# Substitutions in an antibody Fv designed against an RNA methyltransferase

The target was an RNA methyltransferase from Alphaproteobacteria.

Target sequence (possibly a single domain): MAIDEALSARLRDRLAGLEGVSEKKMFGGLCFMVNGHMVAAASRRNGEGRYLFRIGKENADAAARLGQSEPMIHNGRRMSGFYFVDADDCSDADFAEWMSVAVENAFSLPPKP

Starting Fv, with VH and VL each numbered sequentially: VH: QVQLQESGPGLVKPSETLSLTCTVSGFSIRIFRNHWVRQAPGKGLEWLGVIYIGGETEYNTPFTSRLTISVDTSKNQFSLKLSSVTAADTAVYYCARHVGELDHHWGQGTLVTVSS VL: EIVLTQSPDFQSVTPKEKVTITCRASQSAGKYLHWYQQKPDQSPKLLIKHKKELVSGIPSRFSGSGSGTDFTLTINSLEAEDAATYYCQQTFSIPETFGQGTKLEIK

Backbone model:
């Protein structure tokens, strides 16, 4: 379990130019925040890279249409609006859509001071 | 039932701007990304670009300086503008929501002829 | 950019025969390879998505297979209505690309 620099750089590049971006080690990888709200994280475990996207529970239809994702389960509970995606089987367009929805979700929330 | 329908002028003069609209019924365009594809008479399919639900766009390389894709969520429409057209831009233009896990829809296509 | 090369460009076929169309990608497309059928004056119709997943409503005589760079569309026991042009498409990498097409005609 370690931070994957290439996957993390991809997320960082996608968020370049946005205000309020910060990084935090979480979920066994590197997590990216916008105005204090998680947007996405990347990690690699046993050679398998994955993203975690927070798109919000109102956007479940987008997750369904994108497919190829698993809802996040934490302590036996589904974390609404959080989805794991296999980074090595994620097309450019799917990646862009996941990030677009995740960024919109973060901006829809009140900024954390 | 999801339907996509292209609309716009069928004839455009060289050097002018080709402008098309895709009207979507049955689903909100806000849920998933939308594409434009074209096919010159007797030729193959050419992907033009995509607009994501957040409004960001990506265009095929030959079109980056001439193509604009936009969305109007209140009308459930997305649009294409292609500037400085020539006869080489004569084609059937398709709007599409192609190849997602749950849907794949193409419009019926509209022929746009670029001629004096 | 991933270039898709189909083979053959054209094939004249007899009904009931097995037809194989190939699509080779210049680099891996993963599973994001799809097959369309297009008849004259019609929009493309999706047959197979993600290499091998048969789309609902498409006859079972159509099947797909392949790996990240080499893909095959198979028509087992061709019907007269299968005369059309077939395209592969990759959606793994932007820009999305199509193969040049394979035209099937009935002898």
């Amino acid at each position: 379990m370690a931070i994957d620099e290439a996957l993390s750089a991809r997320l960082r590049d996608r968020l370049a130019g946005l205000e309020g971006v910060s990084e935090k080690k979480m979920f066994g990888g590197l997590c990216f925040m916008v105005n204090g709200h998680m947007v996405a994280a990347a990690s690699r475990r046993n050679g398998e890279g994955r993203y975690l996207f927070r798109i919000g529970k109102e956007n479940a239809d987008a997750a369904a249409r994108l497919g190829q994702s698993e809802p996040m389960i934490h302590n036996g509970r589904r974390m609404s609006g959080f989805y794991f995606v296999d980074a090595d089987d994620c097309s450019d367009a799917d990646f862009a859509e996941w990030m677009s929805v995740a960024v919109e979700n973060a901006f829809s929330l009140p900024p954390k001071p | 039932q999801v339907q996509l329908q292209e609309s716009g002028p069928g004839l455009v003069k060289p050097s002018e701007t080709l402008s098309l609209t895709c009207t979507v019924s049955g689903f909100s365009i806000r849920i998933f990304r939308n594409h434009w594809v074209r096919q010159a008479p007797g030729k193959g399919l050419e992907w033009l670009g995509v607009i994501y639900i957040g409004g960001e766009t990506e265009y095929n390389t030959p079109f980056t300086s001439r193509l604009t894709i936009s969305v109007d969520t209140s009308k459930n429409q997305f649009s294409l503008k292609l500037s400085s057209v020539t006869a080489a831009d004569t084609a059937v233009y398709y709007c599409a929501r192609h190849v997602g896990e749950l849907d794949h829809h193409w419009g019926q296509g509209t022929l746009v002829t670029v001629s004096s | 950019e991933i270039v898709l090369t189909q083979s053959p460009d054209f094939q004249s076929v007899t009904p009931k025969e097995k037809v194989t169309i190939t699509c080779r990608a210049s680099q891996s497309a993963g599973k994001y390879l799809h097959w369309y059928q297009q008849k004259p004056d019609q929009s493309p119709k999706l047959l197979i998505k993600h290499k091998k997943e048969l789309v609902s409503g498409i006859p079972s005589r159509f099947s797909g297979s392949g790996s990240g760079t080499d893909f095959t569309l198979t028509i087992n026991s061709l019907e007269a209505e299968d005369a059309a042009t077939y395209y592969c498409q990759q959606t793994f990498s932007i820009p999305e690309t199509f193969g040049q097409g394979t035209k099937l005609e009935i002898k």

All structures and binding effects here, however plausible, were computed and not measured.

## 1. VH F32→Y + VH E101→S + VH D103→F

In the starting design, the first parent, all three residues met target R65. VH F32 lay against it and target L66, VH E101 hydrogen-bonded to its backbone and to target Q68, and VH D103 formed a salt bridge with it.

The mutant ranked far lower and was dropped. It could not be placed reliably on the target. Disturbing several contacts around one arginine may have been too much, but no single substitution could be blamed.

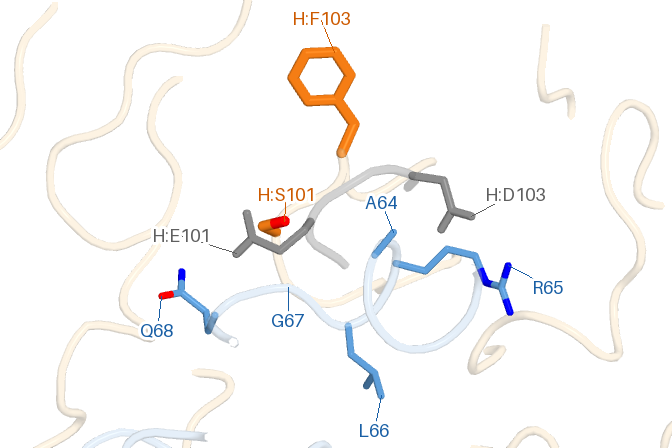
VH E101→S + VH D103→F near target A64, R65, L66, G67 and Q68, with old side chains gray, new ones orange and target residues blue. The close-ups each come from a single predicted structure, whose polar contacts are dashed; some don't hold up in repeat predictions, and the text doesn't count them.

## 2. VH I31→L

VH I31, in CDR-H1, rested against target D61 and R65.

Predicted binding was essentially unchanged, and the parent stayed. Leucine touched only target R65, and the salt bridge from VH R30 to target E104 disappeared, suggesting that neither lost contact mattered much.

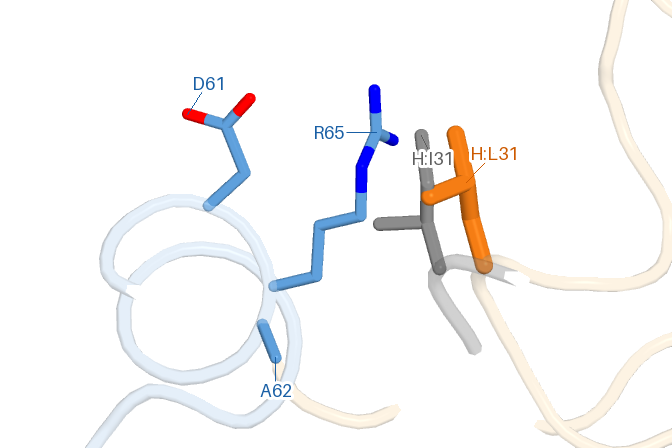
VH I31→L beside target D61, A62 and R65.

## 3. VL G30→K

VL G30, in CDR-L1, had no lasting contact with the target.

The modelled interface improved greatly, and this mutant became the parent. The lysine only grazed target D88 and D89, while VL Y32 gained a hydrogen bond to target Q68. Such light contact hardly explained so large a gain, though a positive charge can attract nearby aspartates without pairing with either.

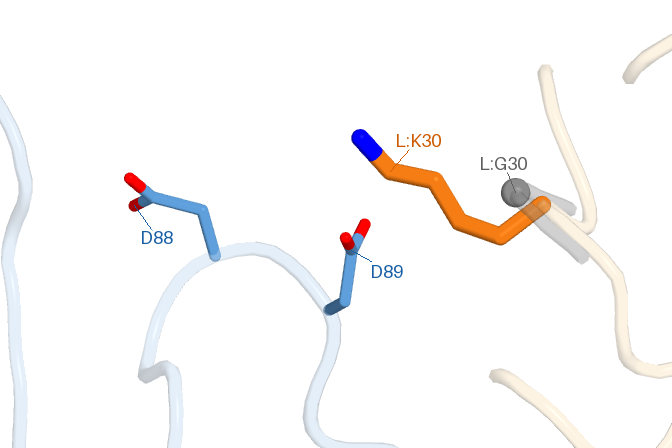
VL G30→K beside target D88 and D89.

## 4. VH Y52→H

The ring of VH Y52, in CDR-H2, lay across A93, A96 and E97 on a target helix.

Predicted binding was sharply reduced, so the parent was kept. Histidine still reached both alanines but lost target E97, although the VH G54 backbone gained a hydrogen bond to target S100. The smaller, more polar ring probably fitted this helix face less well.

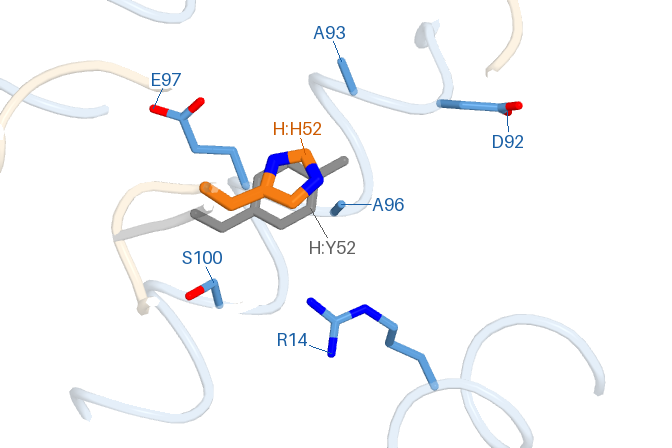
VH Y52→H with target R14, D92, A93, A96, E97 and S100.

## 5. VH Y52→L + VH G100→K + VL I94→L

VH Y52 covered target A93, A96 and E97, and VH G100 brushed target R65. VL I94 sat against target D92 and hydrogen-bonded to it through its own backbone.

This mutant ranked higher, and all three substitutions were carried forward. VH L52 touched only target E97, VH K100 skimmed target A64 and R65, and VL L94 added target A93 to the existing contacts. VL K31 gained a salt bridge to target D89, while VH R30 lost one to target E104 and VH R33 lost a backbone hydrogen bond to target E97. Closer packing or extra positive charge near an acidic surface may have contributed, but the effects were not separated.

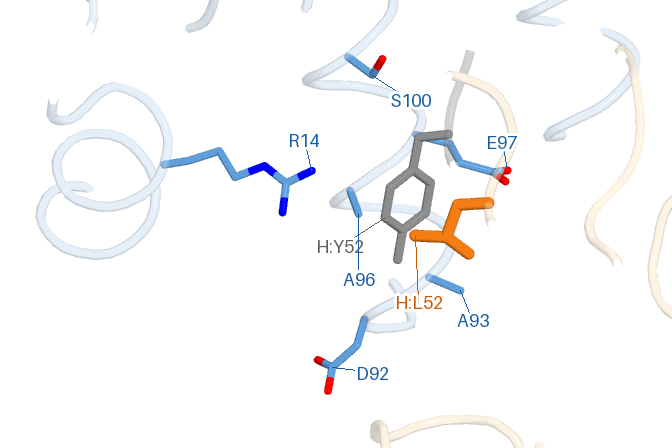
VH Y52→L with target R14, D92, A93, A96, E97 and S100.

## 6. VH L52→Y + VL Y32→H

VH L52 leaned on target E97. VL Y32 lay against target D89 and S91, with hydrogen bonds to target Q68 and the D89 backbone.

The modelled interface deteriorated badly, and neither substitution was kept. Histidine bonded only to target D89. The restored tyrosine touched target A93 and A96 but missed E97, which also lost its hydrogen bond from the VH I53 backbone, and VL L94 left target A93. A looser hold on the helix was one plausible cause.

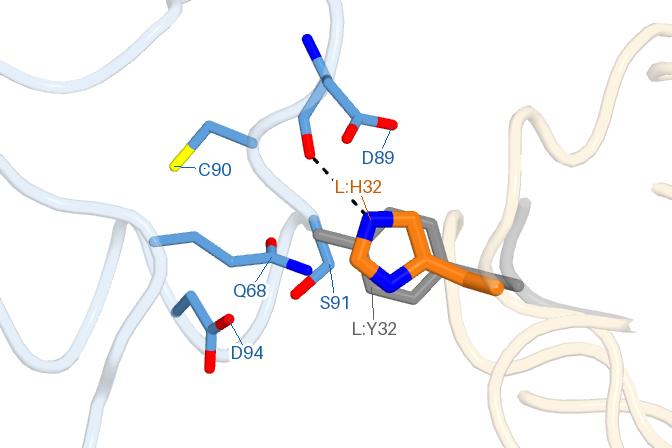
VL Y32→H among target Q68, D89, C90, S91 and D94.

## 7. VH L52→K

Lysine replaced the leucine that contacted target E97.

The mutant ranked far below the parent and was discarded. No dependable bound structure emerged. Despite the nearby glutamate, this position may be too enclosed for a charged group that must shed water to enter.

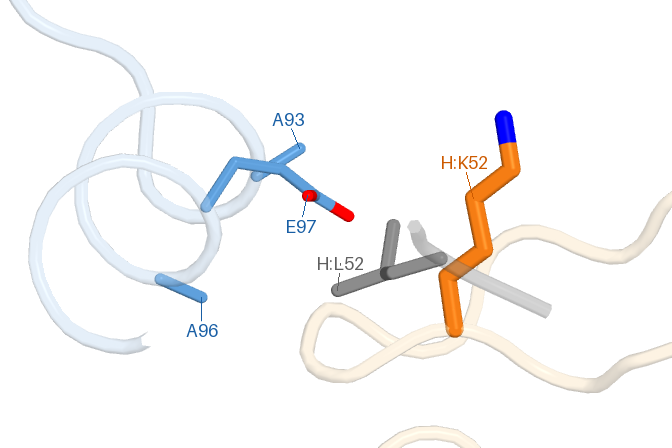
VH L52→K near target A93, A96 and E97.

## 8. VH R33→S + VL F92→T

VH R33 lay along target A93, D94 and E97, forming salt bridges with both acids. VL F92 covered target D89, C90 and S91 and made a backbone-to-backbone hydrogen bond with target D92.

The pair was expected to hurt binding severely, and the parent stayed. The model settled on no clear binding mode. Shortening both side chains probably removed too much packing and charge pairing, though their shares were unknown.

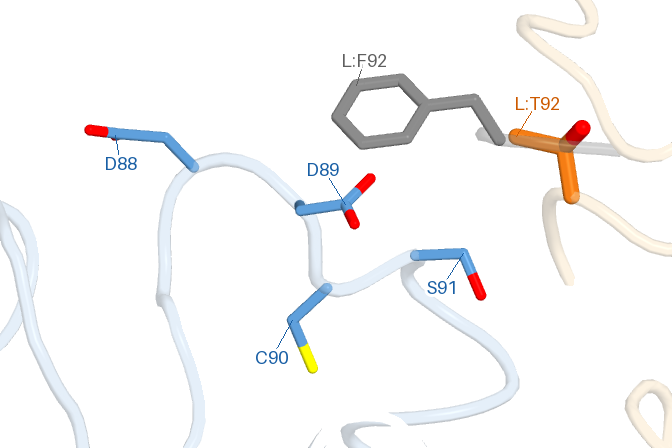
VL F92→T near target D88, D89, C90 and S91.

## 9. VH L52→F + VH E101→D + VL L94→I

VH L52 touched target E97, VH E101 had no persistent contact in this parent, and VL L94 met target D92 and A93.

Predicted binding was reduced, and the mutant was set aside. Phenylalanine lay on target A93 and A96, aspartate grazed target R65, and isoleucine preserved the leucine's contacts. Target E97 lost its packing with VH positions 33 and 52 and its hydrogen bond from VH I53, while VL K31 lost its bridge to target D89. As in mutants 4 and 6, a ring at VH 52 that missed target E97 was a possible cause.

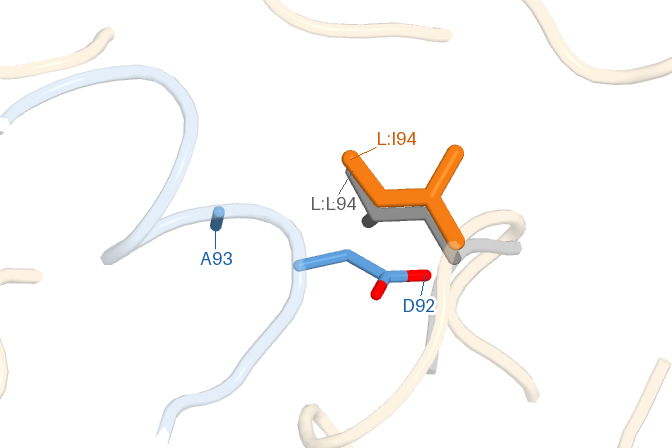
VL L94→I beside target D92 and A93.

## 10. VH K100→E + VL L94→Y

VH K100 lightly touched target A64 and R65, while VL L94 rested on target D92 and A93.

The parent ranked higher than this mutant and was retained. Tyrosine made the same contacts as leucine, and glutamate made none consistently. VL K31 traded its salt bridge to target D89 for packing against target Q68, and VH R33 came near the like charge of target R65. Reversing a charge near an acidic surface may have been unfavorable, as may the bulkier ring.

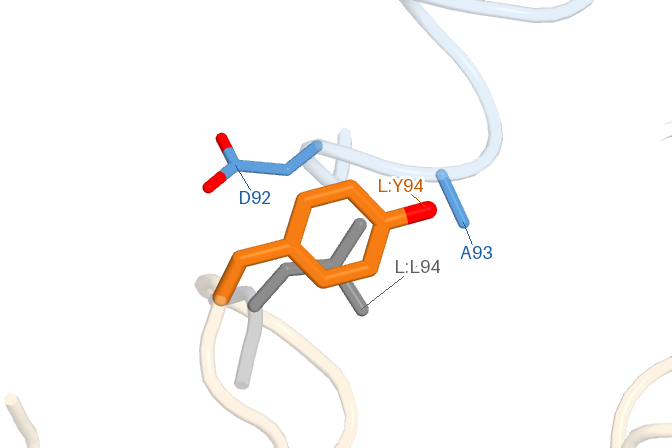
VL L94→Y beside target D92 and A93.

## 11. VH R33→Q + VH I53→T + VH E56→F

VH R33 formed salt bridges with target D94 and E97, as VH E56 did with target R14. VH I53 met target E97 through packing and a backbone hydrogen bond.

The mutant ranked about level with the parent, which stayed. Those salt bridges vanished, as did the one from VL K31 to target D89. However, glutamine hydrogen-bonded to target D94, threonine added hydrogen bonds to target E97 and S100, and phenylalanine brushed target S100. The new hydrogen bonds may have offset the lost charge pairs.

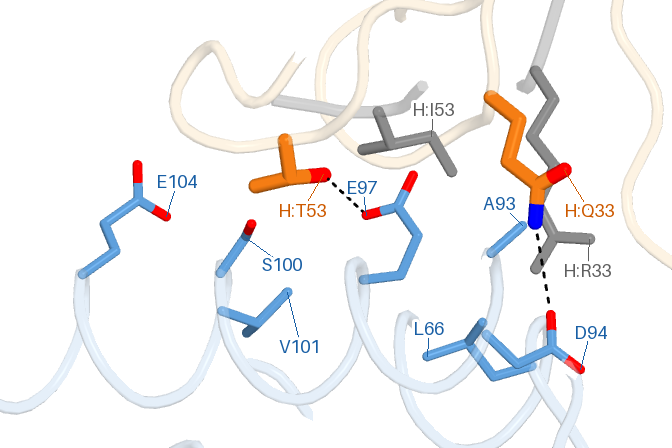
VH R33→Q + VH I53→T with target A93, D94, E97, S100 and their neighbors.

## 12. VH R33→F

Here the arginine spanning target A93, D94 and E97 was replaced on its own.

Predicted binding fell steeply, and arginine was retained. Phenylalanine touched target A93 and E97 but could not form salt bridges. Target E97 also lost the VH L52 contact and the VH I53 hydrogen bond, and gains elsewhere, including a bridge from VH R30 to target E104, did not compensate. The ring probably left the acids here short of polar partners.

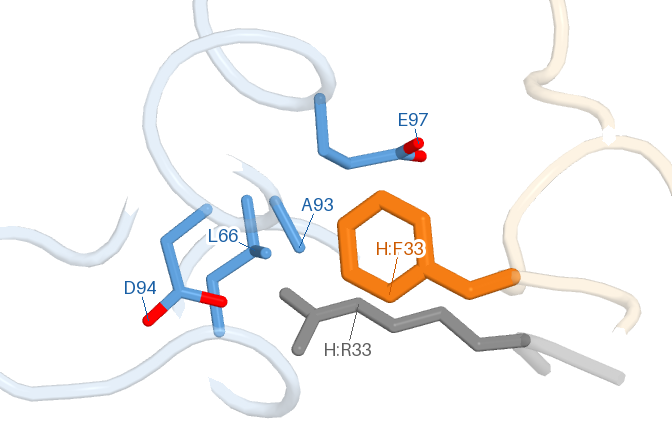
VH R33→F among target L66, A93, D94 and E97.

## 13. VH I31→E + VH I53→T

VH I31 by now only skimmed target R65. VH I53 lay against target E97 and gave it a backbone hydrogen bond.

Together the substitutions were expected to help, and the mutant became the parent. Threonine kept both interactions and added a side-chain hydrogen bond to target E97, while glutamate stayed at the fringe of target R65. VL K30 gained a salt bridge to target D88, although contacts with target R65, Q68 and C90 were lost elsewhere. The hydroxyl offered a likely explanation, but attraction between the glutamate and arginine could also have counted.

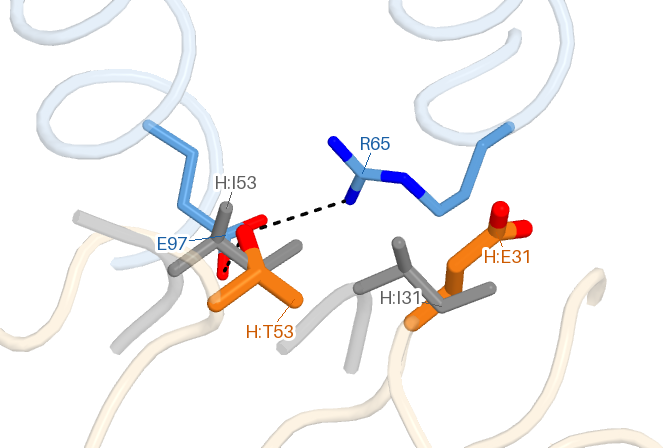
VH I31→E + VH I53→T with target R65 and E97.

## 14. VH E31→L + VH V99→Y

VH E31 scarcely reached target R65, and VH V99, in CDR-H3, had no stable target contact.

The ranking hardly moved, so the parent remained. Both new side chains pressed against target R65, and tyrosine hydrogen-bonded to its backbone, but VL K30 lost its hold on target D88. Gains on one side may have cancelled losses on the other.

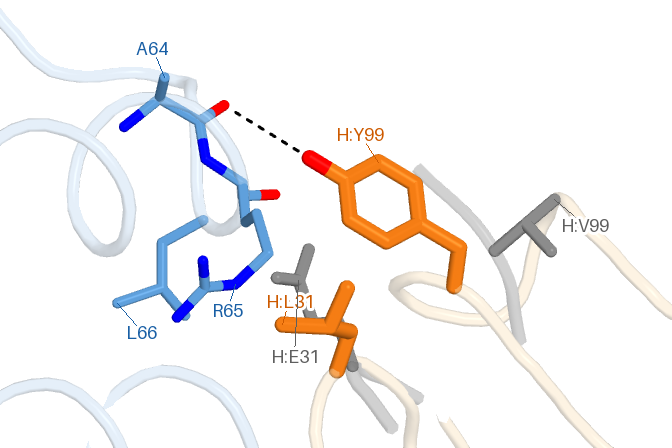
VH E31→L + VH V99→Y near target A64, R65 and L66.

## 15. VH F32→Y + VH E56→F + VH V99→Y

Of these residues, only VH E56 consistently engaged the target, through a salt bridge with R14.

Predicted binding stayed about the same, and nothing was carried forward. Neither tyrosine found a lasting partner, and phenylalanine lay against target R14 and A96. VL K30 and VL K31 lost their salt bridges as their loop gained hydrogen bonds. Packing apparently could stand in for the charge pair at VH 56.

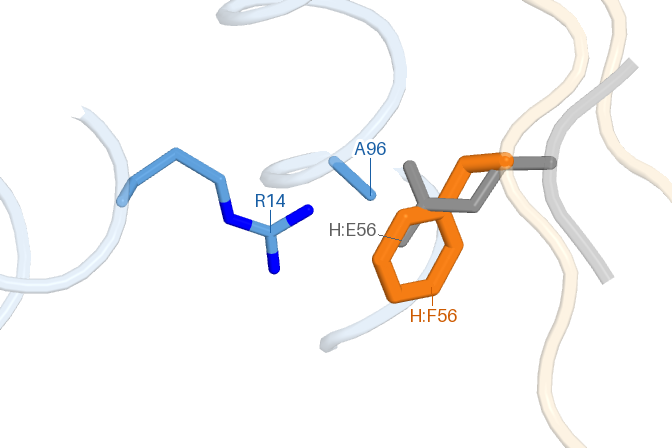
VH E56→F beside target R14 and A96.

## 16. VH E31→L + VH R33→M + VH V99→Y

VH R33 touched target A93 and paired with target D94 and E97. VH E31 grazed target R65, and VH V99 had no regular partner.

The modelled interface deteriorated, and the parent was kept. The leucine and tyrosine met target R65 as in mutant 14, while methionine touched target A93 and E97 without salt bridges. Because mutant 14 was neutral and differed only at VH 33, the loss pointed to methionine, which resembles arginine's stalk but lacks its charged tip.

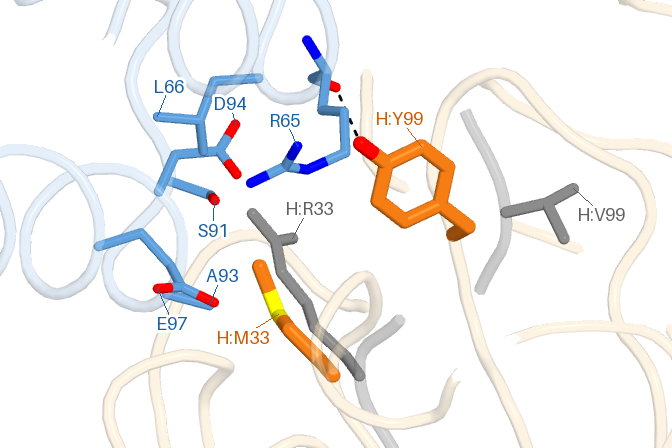
VH R33→M + VH V99→Y with target R65, L66, S91, A93, D94 and E97.

## 17. VL Y32→H

VL Y32 rested on target D89 and S91 and hydrogen-bonded to the backbone of that aspartate.

The substitution was expected to make little difference and was not adopted. Histidine stayed against target D89 and bonded to the target D88 backbone, while VH E56 lost its bridge to target R14. This tolerance suggested that VH L52→Y lay behind the drop in mutant 6, although the parents differed.

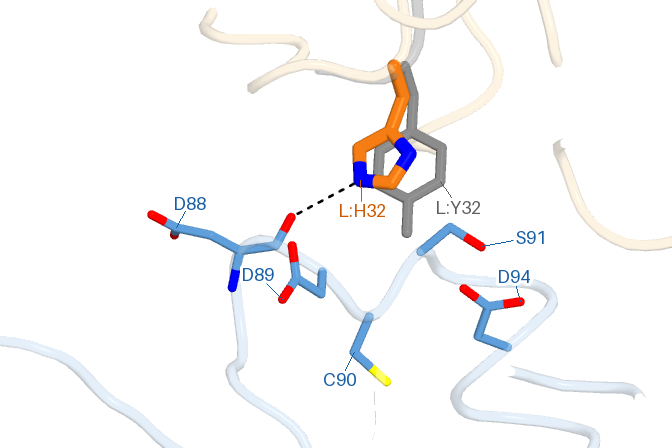
VL Y32→H among target D88, D89, C90, S91 and D94.

## 18. VL S93→K

VL S93, in CDR-L3, hydrogen-bonded to target D92.

Mutant and parent ranked about equally, and serine stayed. Lysine formed a salt bridge with target D92, but VL K30 and VL K31 lost theirs to target D88 and D89 while their loop gained hydrogen bonds. The extra charge seemed to redistribute interactions without a net gain.

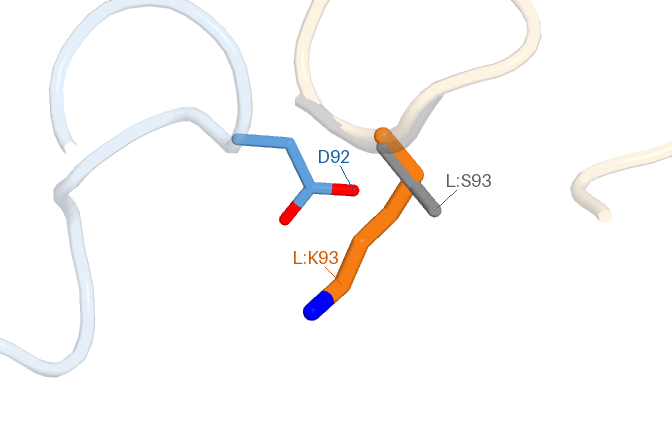
VL S93→K beside target D92.

## What the predictions favored

The best design was mutant 13, which ranked far higher than the start. It carried VH I31→E + VH Y52→L + VH I53→T + VH G100→K + VL G30→K + VL I94→L, and its interface was modelled with confidence.

Final sequence: VH: QVQLQESGPGLVKPSETLSLTCTVSGFSIREFRNHWVRQAPGKGLEWLGVILTGGETEYNTPFTSRLTISVDTSKNQFSLKLSSVTAADTAVYYCARHVKELDHHWGQGTLVTVSS VL: EIVLTQSPDFQSVTPKEKVTITCRASQSAKKYLHWYQQKPDQSPKLLIKHKKELVSGIPSRFSGSGSGTDFTLTINSLEAEDAATYYCQQTFSLPETFGQGTKLEIK

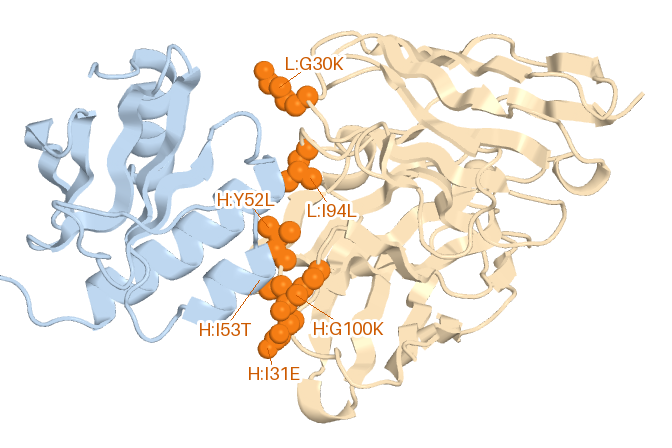
The final complex, with the target pale blue, the binder pale orange and side chains that differ from the start as orange spheres.

The predictions favored positive charges and hydrogen-bond donors facing the target's acidic stretch from D88 to E97. Along its loop portion, VL K30 and VL K31 paired with target D88 and D89, and VL G30→K was the only substitution to improve predicted binding alone. VL Y32 and VL F92 supplied aromatic packing, with histidine tolerated at VL 32. Target D92 was held by VL S93 and the backbones of VL F92 and VL L94.

On the helix, the models favored surrounding target E97. Arginine at VH 33 bridged it and target D94, leucine at VH 52 lay against it, and threonine at VH 53 offered hydrogen bonds, though the last two arrived only alongside other substitutions.

The predictions argued against nonpolar residues at VH 33, against histidine or lysine at VH 52 and, less certainly, against returning a large ring there. The salt bridge from VH E56 to target R14 appeared replaceable. Extra packing around target R65 and another lysine beside target D92 brought no predicted benefit, in each case coinciding with the loss of salt bridges elsewhere.